The target is Centromere protein M from Ditrysia: MSLLEEDAVIAPWVGPMSAKNSLTAIVLSLNVEVIEKVSEALSEVHKKSRFRWKLVVLRSFHLEEVVKQSDLTGRVAIDFVIIALDTSRLFCLEWAKKELSQVHPDLRRRRVVLVNTSGLPVNAMAITAGELINFYTENNVDLLTADISNTENTTLLAQKLLKYMEVSIGVRTGIPNINV

The starting binder is a nanobody of 125 residues: QVQLQESGGGLVQAGGSLRLSCAASGRTDSIIMTGWFRQAPGKEREFVATIIVSDGSTYYTDSVKGRFTISRDNAKNTVYLQMNSLKPDDTAVYYCAAAVPTSRSSGSPDYEDYWGQGTQVTVSS

This is the structural model for those sequences.
């Protein structure tokens, strides 16, 4: 049995007050409307708030594609990964597992948040509640749920995600983070 | 516009092997993920194995890791599930499934899930 290959690791970045004073987040989904709504809400809420750091929001179906492009340009580290699920799809967890496998296990709790964006009740999901719970528990990622068809819920989701970003990289405390 | 045809199920003794096949026809060049689910009597349908068409990555539920192998023959548009070291707990109807992008969204892809009819696997002690 072969060892799991370590894929692209989110480039370590400690502290939002580095020389560039920016945080790069990526929104991953197989649903373009989800990508657009979450990305726009993040940008809008960040702009209206008084954050001291710059936010860059990347959009993709697959983390690997953005990492390859970043490597070619020699610059952009991805600091935070948002995996947005559509639980109406049979393979949503398998896709999410593939994307998550590209993030080192030690970074997942700090740098990844899973989002259930559909608002479907448990009995309308294509996956079981047990499968969803096992997924985020076993992979050490937090789950947020928001029905993004509702603008107020999407704004609240963005507020929560931005707080995760601040806490996860020590922006608020000024205490240096340990990188890997 | 995708049709899935399963074969290879049957009765086998514990410790034995079976190979399931799923032949796809129709818009097979549009399949992005394909794989197997199973449903035992009185239980919810559960994920078994999937293969991602673009890079061949495979994923398995924990209970079958090391015993089952999923593979795909691109020339035949056929997905296989090789099941070794079968246990009575593997008894279920096995369904082939595929995810296919739809063209109904202008500028925004969406997906349809397609299912086979299922094939019975029975593992006797």
């Amino acid at each position: 049995m072969s060892l799991l290959e370590e894929d692209a690791v989110i480039a370590p970045w400690v502290g939002p007050m580095s020389a560039k004073n920016s945080l790069t987040a990526i929104v991953l989904s197989l649903n373009v409307e989800v990508i657009e709504k979450v990305s726009e809400a993040l940008s809008e809420v960040h702009k209206k708030s008084r954050f001291r750091w710059k936010l860059v929001v990347l959009r993709s179906f697959h983390l690997e594609e953005v990492v390859k492009q970043s490597d070619l340009t020699g610059r952009v580290a991805i600091d935070f990964v948002i995996i947005a699920l559509d639980t109406s799809r049979l393979f949503c967890l398998e896709w999410a597992k593939k994307e998550l496998s590209q993030v080192h296990p030690d970074l997942r709790r700090r740098r990844v948040v899973l989002v259930n964006t559909s608002g479907l009740p448990v009995n309308a999901m294509a996956i079981t509640a047990g499968e969803l719970i096992n997924f985020y528990t076993e992979n050490n990622v937090d789950l947020l749920t928001a029905d993004i068809s509702n603008t107020e819920n999407t704004t609240l989701l963005a507020q929560k995600l931005l707080k995760y970003m601040e806490v996860s990289i020590g922006v608020r405390t000024g205490i240096p983070n340990i990188n890997v | 516009q995708v049709q899935l045809q399963e074969s290879g199920g049957g009765l086998v003794q514990a410790g034995g092997s079976l190979r399931l096949s799923c032949a796809a026809s129709g818009r097979t060049d549009s399949i992005i993920m394909t794989g197997w689910f199973r449903q035992a009597p009185g239980k919810e349908r559960e994920f078994v194995a999937t293969i991602i068409v673009s890079d061949g990555s495979t994923y398995y539920t924990d209970s079958v890791k090391g015993r089952f192998t999923i593979s795909r023959d691109n020339a035949k548009n056929t997905v296989y599930l090789q099941m070794n070291s079968l246990k009575p707990d593997d008894t279920a109807v096995y369904y082939c499934a595929a995810a296919v992008p739809t063209s109904r969204s202008s500028g925004s892809p969406d997906y349809e899930d397609y299912w086979g009819q299922g094939t019975q696997v029975t593992v006797s002690s």

The site centers on the target's Leu90 and Phe91, hydrophobic loop residues flanked by Arg89 and by a helix bearing Glu94, Trp95, Lys97 and Lys98. The nanobody meets the loop mainly with CDR3 and its framework, and the helix mainly with CDR2. Numbering runs sequentially along each chain, not by an antibody scheme. Nothing here is measured in an experiment: structures and binding effects alike are computed predictions. Each mutant is compared with the baseline, the best design so far.

What does D113S do at the end of CDR3? It is predicted to destabilize the complex. The binder's Asp113 rests against the target's Leu90 and hydrogen-bonds to its backbone. Serine may be too short to do the same, though the mutant has no reliable pose in which to check.

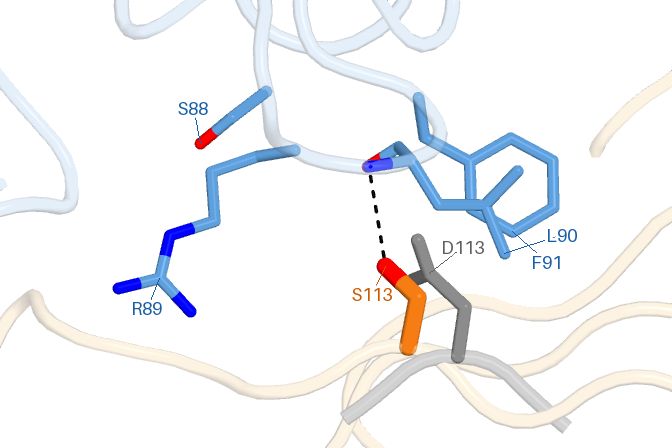
D113S near target residues Ser88 to Phe91, with the old side chain gray, the new one orange and the target's residues blue. Each close-up shows one of several predicted models, with close polar atoms joined by dashes; the text follows the consensus of the predictions, so the two can differ.

Does the added methyl group of S57T, in CDR2, matter? The mutant is a better predicted binder and becomes the baseline. Serine and threonine both hydrogen-bond to the target's Lys98, so the contacts do not explain the gain. Threonine's branched side chain may help hold the local backbone in shape.

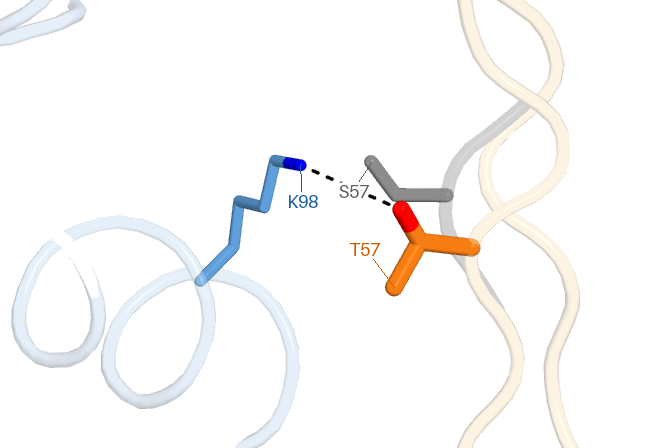
S57T beside the target's Lys98.

How does A97Y fare at the base of CDR3? It scores far below the baseline. The binder's small Ala97 lies against the target's Phe91, and with tyrosine there the nanobody cannot be placed with confidence. A likely reading is that the space has no room for another ring.

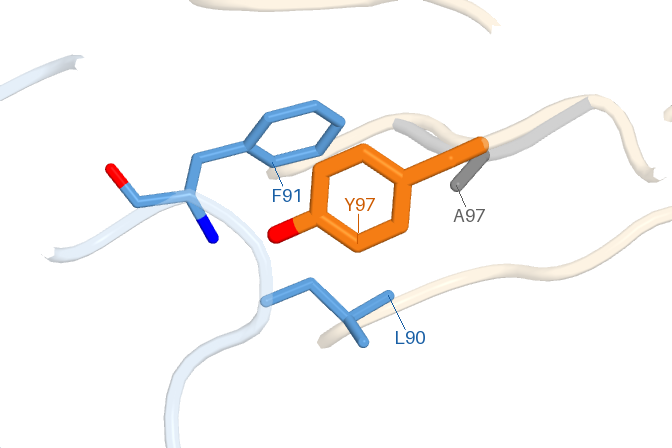
A97Y laid onto the earlier design's pose, with the target's Leu90 and Phe91.

What follows from D110G, farther along CDR3? The result is a poorer predicted binder. In the baseline, Asp110 leans on the target's Val32, whereas glycine only grazes the target's Leu30, Asn31, Val32 and Arg89. Removing the side chain gives up contact surface and probably loosens the loop as well.

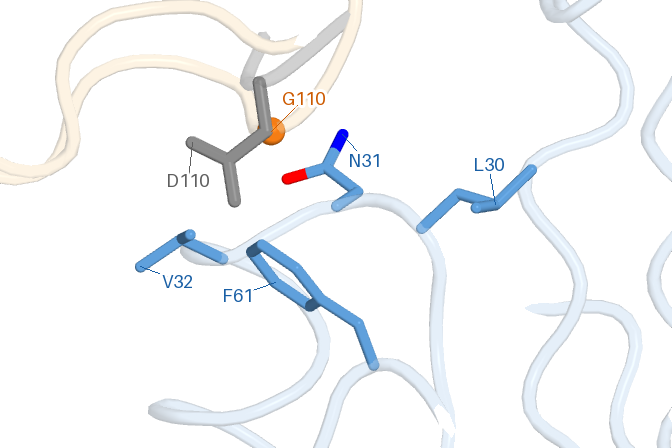
D110G with the target's Leu30, Asn31, Val32 and Phe61.

And what of Y111M, next door? This mutant scores below the baseline. Methionine keeps both tyrosine's contact with the target's Leu30 and the backbone hydrogen bond to its Arg89, while the binder's Met33 gains a contact with the target's Glu94. The contacts leave the loss unexplained, although a flat, rigid ring may suit this surface better than a flexible chain.

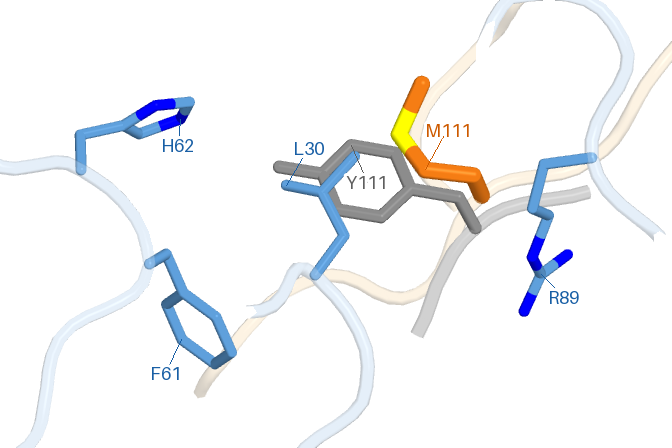
Y111M among the target's Leu30, Phe61, His62 and Arg89.

What happens with A97H, which offers the base of CDR3 a smaller ring than tyrosine's? The change is predicted to destabilize the complex severely. Alanine's fit against the target's Phe91 again gives way to a model with no dependable pose. Two different rings with the same result suggest that bulk is the problem.

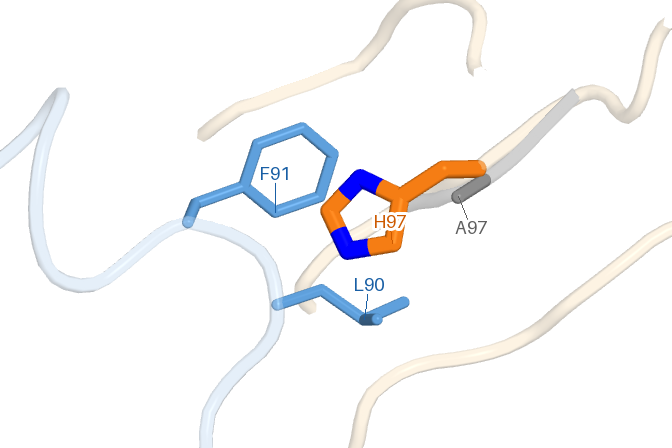
A97H laid onto the earlier design's pose, beside the target's Leu90 and Phe91.

How much difference does D55E make, keeping a charge in CDR2 but lengthening its side chain? It gives a far poorer predicted binder. The binder's Asp55 forms a salt bridge with the target's Lys98, and the glutamate mutant finds no convincing placement. The pairing may depend on exact reach, but the contacts cannot establish why so small a change costs so much.

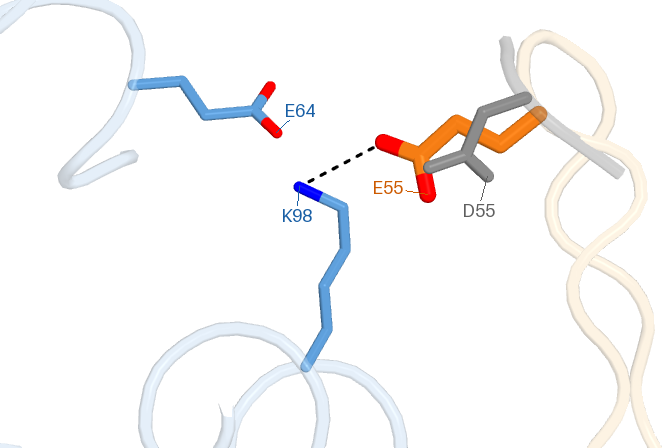
D55E with the target's Glu64 and Lys98.

What does D113N bring, trading an acid in CDR3 for its amide? It is predicted to stabilize the complex, and it joins S57T in the baseline. Asparagine keeps aspartate's packing and hydrogen bond with the target's Leu90, adds a hydrogen bond to the backbone of its Ser88, and touches its Arg89. Elsewhere, the binder's Phe47 gains contact with the target's Phe91 as the binder's Ala99 loses it, and the binder's Ala97 meets the target's Leu90. Unlike serine, asparagine preserves aspartate's length, and its amide can donate hydrogen bonds, which probably suits this stretch of exposed backbone.

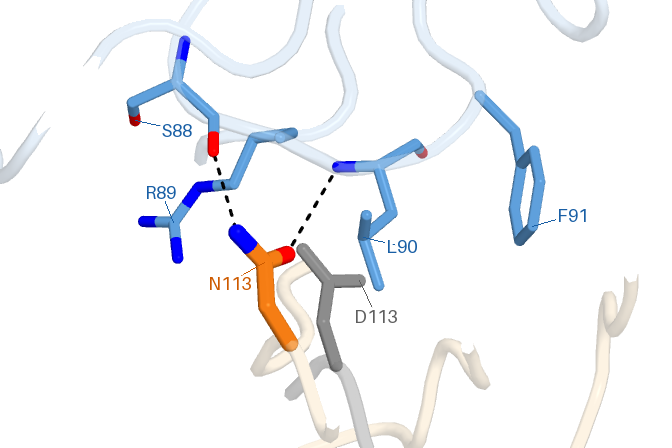
D113N alongside the target's Ser88, Arg89, Leu90 and Phe91.

Where does T50M, at the start of CDR2, leave the design? It scores far below the baseline. Methionine touches the target's Phe91 and Glu94 just as threonine does, but the binder's Tyr59 loses its packing against the target's Lys98. A like-charge approach between the binder's Glu46 and the target's Glu131 also disappears, which should if anything help. The longer side chain may crowd its neighbors, though the contacts explain the size of the drop poorly.

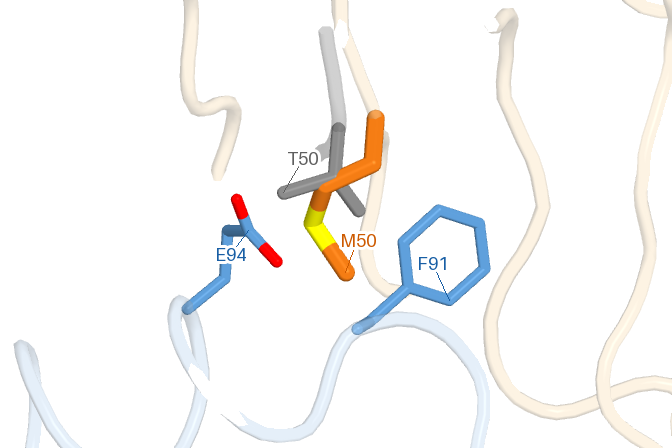
T50M next to the target's Phe91 and Glu94.

What comes of putting an aromatic ring into CDR2 with I52F? The mutant scores above the baseline, and the change is carried forward. Isoleucine reaches only the target's Lys98, while phenylalanine spreads across Glu94, Trp95 and Lys98 on the same helix. A broad ring plausibly fits well against tryptophan and the hydrocarbon stems of the two charged residues.

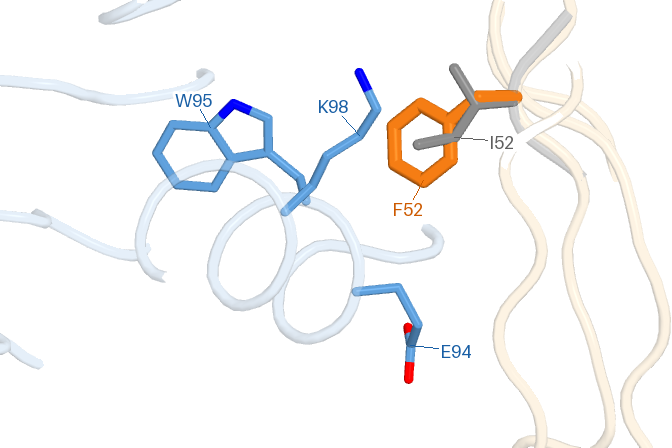
I52F with the target's Glu94, Trp95 and Lys98.

How does the same ring do in CDR1, as M33F? Here it makes a poorer predicted binder. Methionine contacts the target's Phe91, and phenylalanine extends that to the target's Glu94 and Trp95. However, the binder's Phe52 loses those very residues. The rings appear to compete for one patch, so a gain at one position has to be weighed against what its neighbors give up.

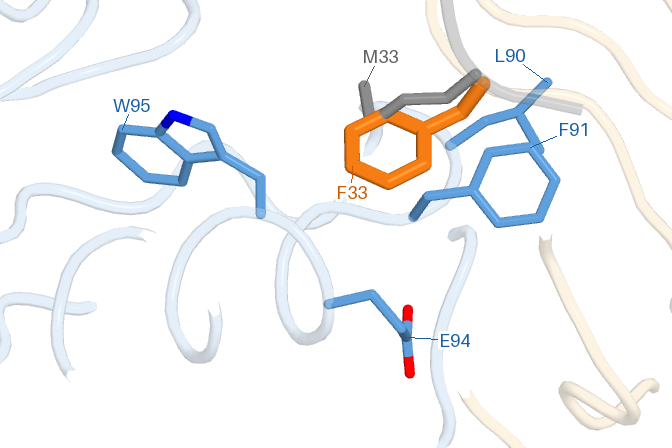
M33F near the target's Leu90, Phe91, Glu94 and Trp95.

What is the effect of A99D, which adds a negative charge to CDR3? It is predicted to destabilize the complex greatly. Alanine only brushes the target's Leu90, whereas aspartate lies against the target's Arg89 and Phe91 and forms a salt bridge with that arginine. But the nanobody shifts. Its Ile32 and Met33 gain contacts, while its framework Glu44 leaves the target's Thr128 and its Phe47 loses a backbone hydrogen bond to the target's Glu131. The new salt bridge seems not to repay the lost framework contacts.

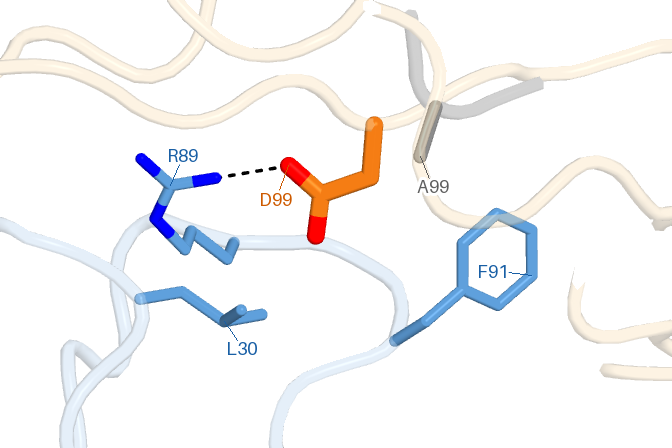
A99D with the target's Leu30, Arg89 and Phe91.

Does T34M, in CDR1, alter the picture? The mutant scores about level with the baseline and is not kept. Threonine and methionine both merely skim the target's Phe91, and a regained contact between that residue and the binder's Ala97 brings no clear benefit. This position seems peripheral to the interface.

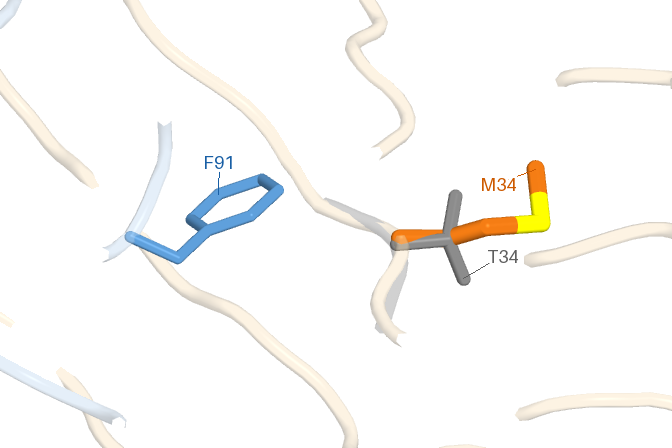
T34M beside the target's Phe91.

What happens when F52A puts a methyl group in place of the CDR2 side chain? The mutant is a far poorer predicted binder. Phenylalanine covers the target's Glu94, Trp95 and Lys98, while alanine makes no lasting contact. The binder's Tyr59 also loses its packing against that lysine and its hydrogen bond to the lysine's backbone. Alanine, isoleucine and phenylalanine together suggest that this position rewards a large hydrophobic surface, which may also support the nearby tyrosine.

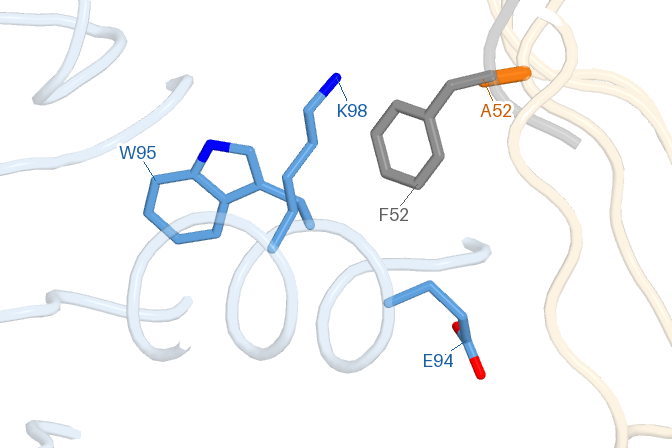
F52A facing the target's Glu94, Trp95 and Lys98.

How does Y111D turn out, with an acid replacing a ring in CDR3? It scores below the baseline. Tyrosine lies against the target's Leu30 and Arg89, bonds to that arginine through its own backbone, and hydrogen-bonds to the backbone of the target's Leu90. Aspartate hardly reaches the arginine despite their opposite charges. The nanobody moves, gaining some packing elsewhere but losing its framework contacts with the target's Thr128 and Glu131, and its Asp55 ends up near the target's like-charged Glu64. As with methionine, the ring is probably what is missed.

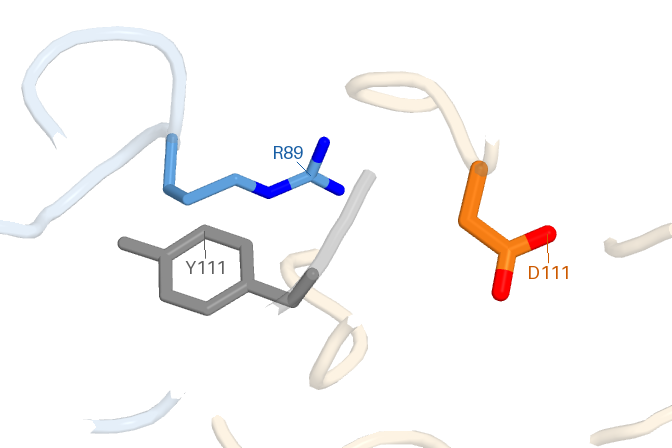
Y111D near the target's Arg89, with the old binder laid onto the new pose.

The best design overall carries S57T, D113N and I52F: QVQLQESGGGLVQAGGSLRLSCAASGRTDSIIMTGWFRQAPGKEREFVATIFVSDGTTYYTDSVKGRFTISRDNAKNTVYLQMNSLKPDDTAVYYCAAAVPTSRSSGSPDYENYWGQGTQVTVSS

It scores far above the starting nanobody, and its interface is predicted with moderate confidence.

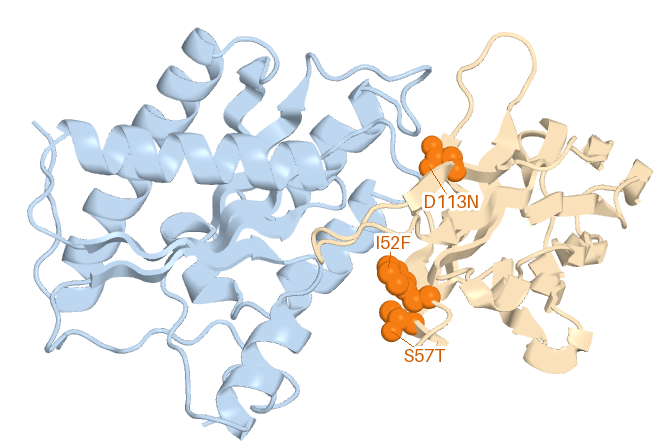
The whole final complex, with the target pale blue, the binder pale orange and the side chains that differ from the start as orange spheres.

What, then, does this target want from a binder? Along the target helix, the predictions favor an aromatic ring at binder position 52, accompanied by Thr50, Thr57, Tyr59 and the short acid Asp55, which pairs with the target's Lys98. Along the target loop from Ser88 to Phe91, they favor the binder's Asn113 and Tyr111, which combine packing with hydrogen bonds to the backbone. The binder's Met33, Phe37, Phe47 and Trp115 supply hydrophobic cover for the target's Leu90 and Phe91, with small alanines at binder positions 97 and 99.

In the binder, the predictions disfavor rings at 97, a competing ring at 33, longer side chains at 50 and 55, and an acid at 99. They also disfavor giving up the ring at 52 or 111, or cutting back the side chain at 110 or 113. Across these models, new contacts tend to help when they leave the nanobody's pose and most of its existing contacts in place.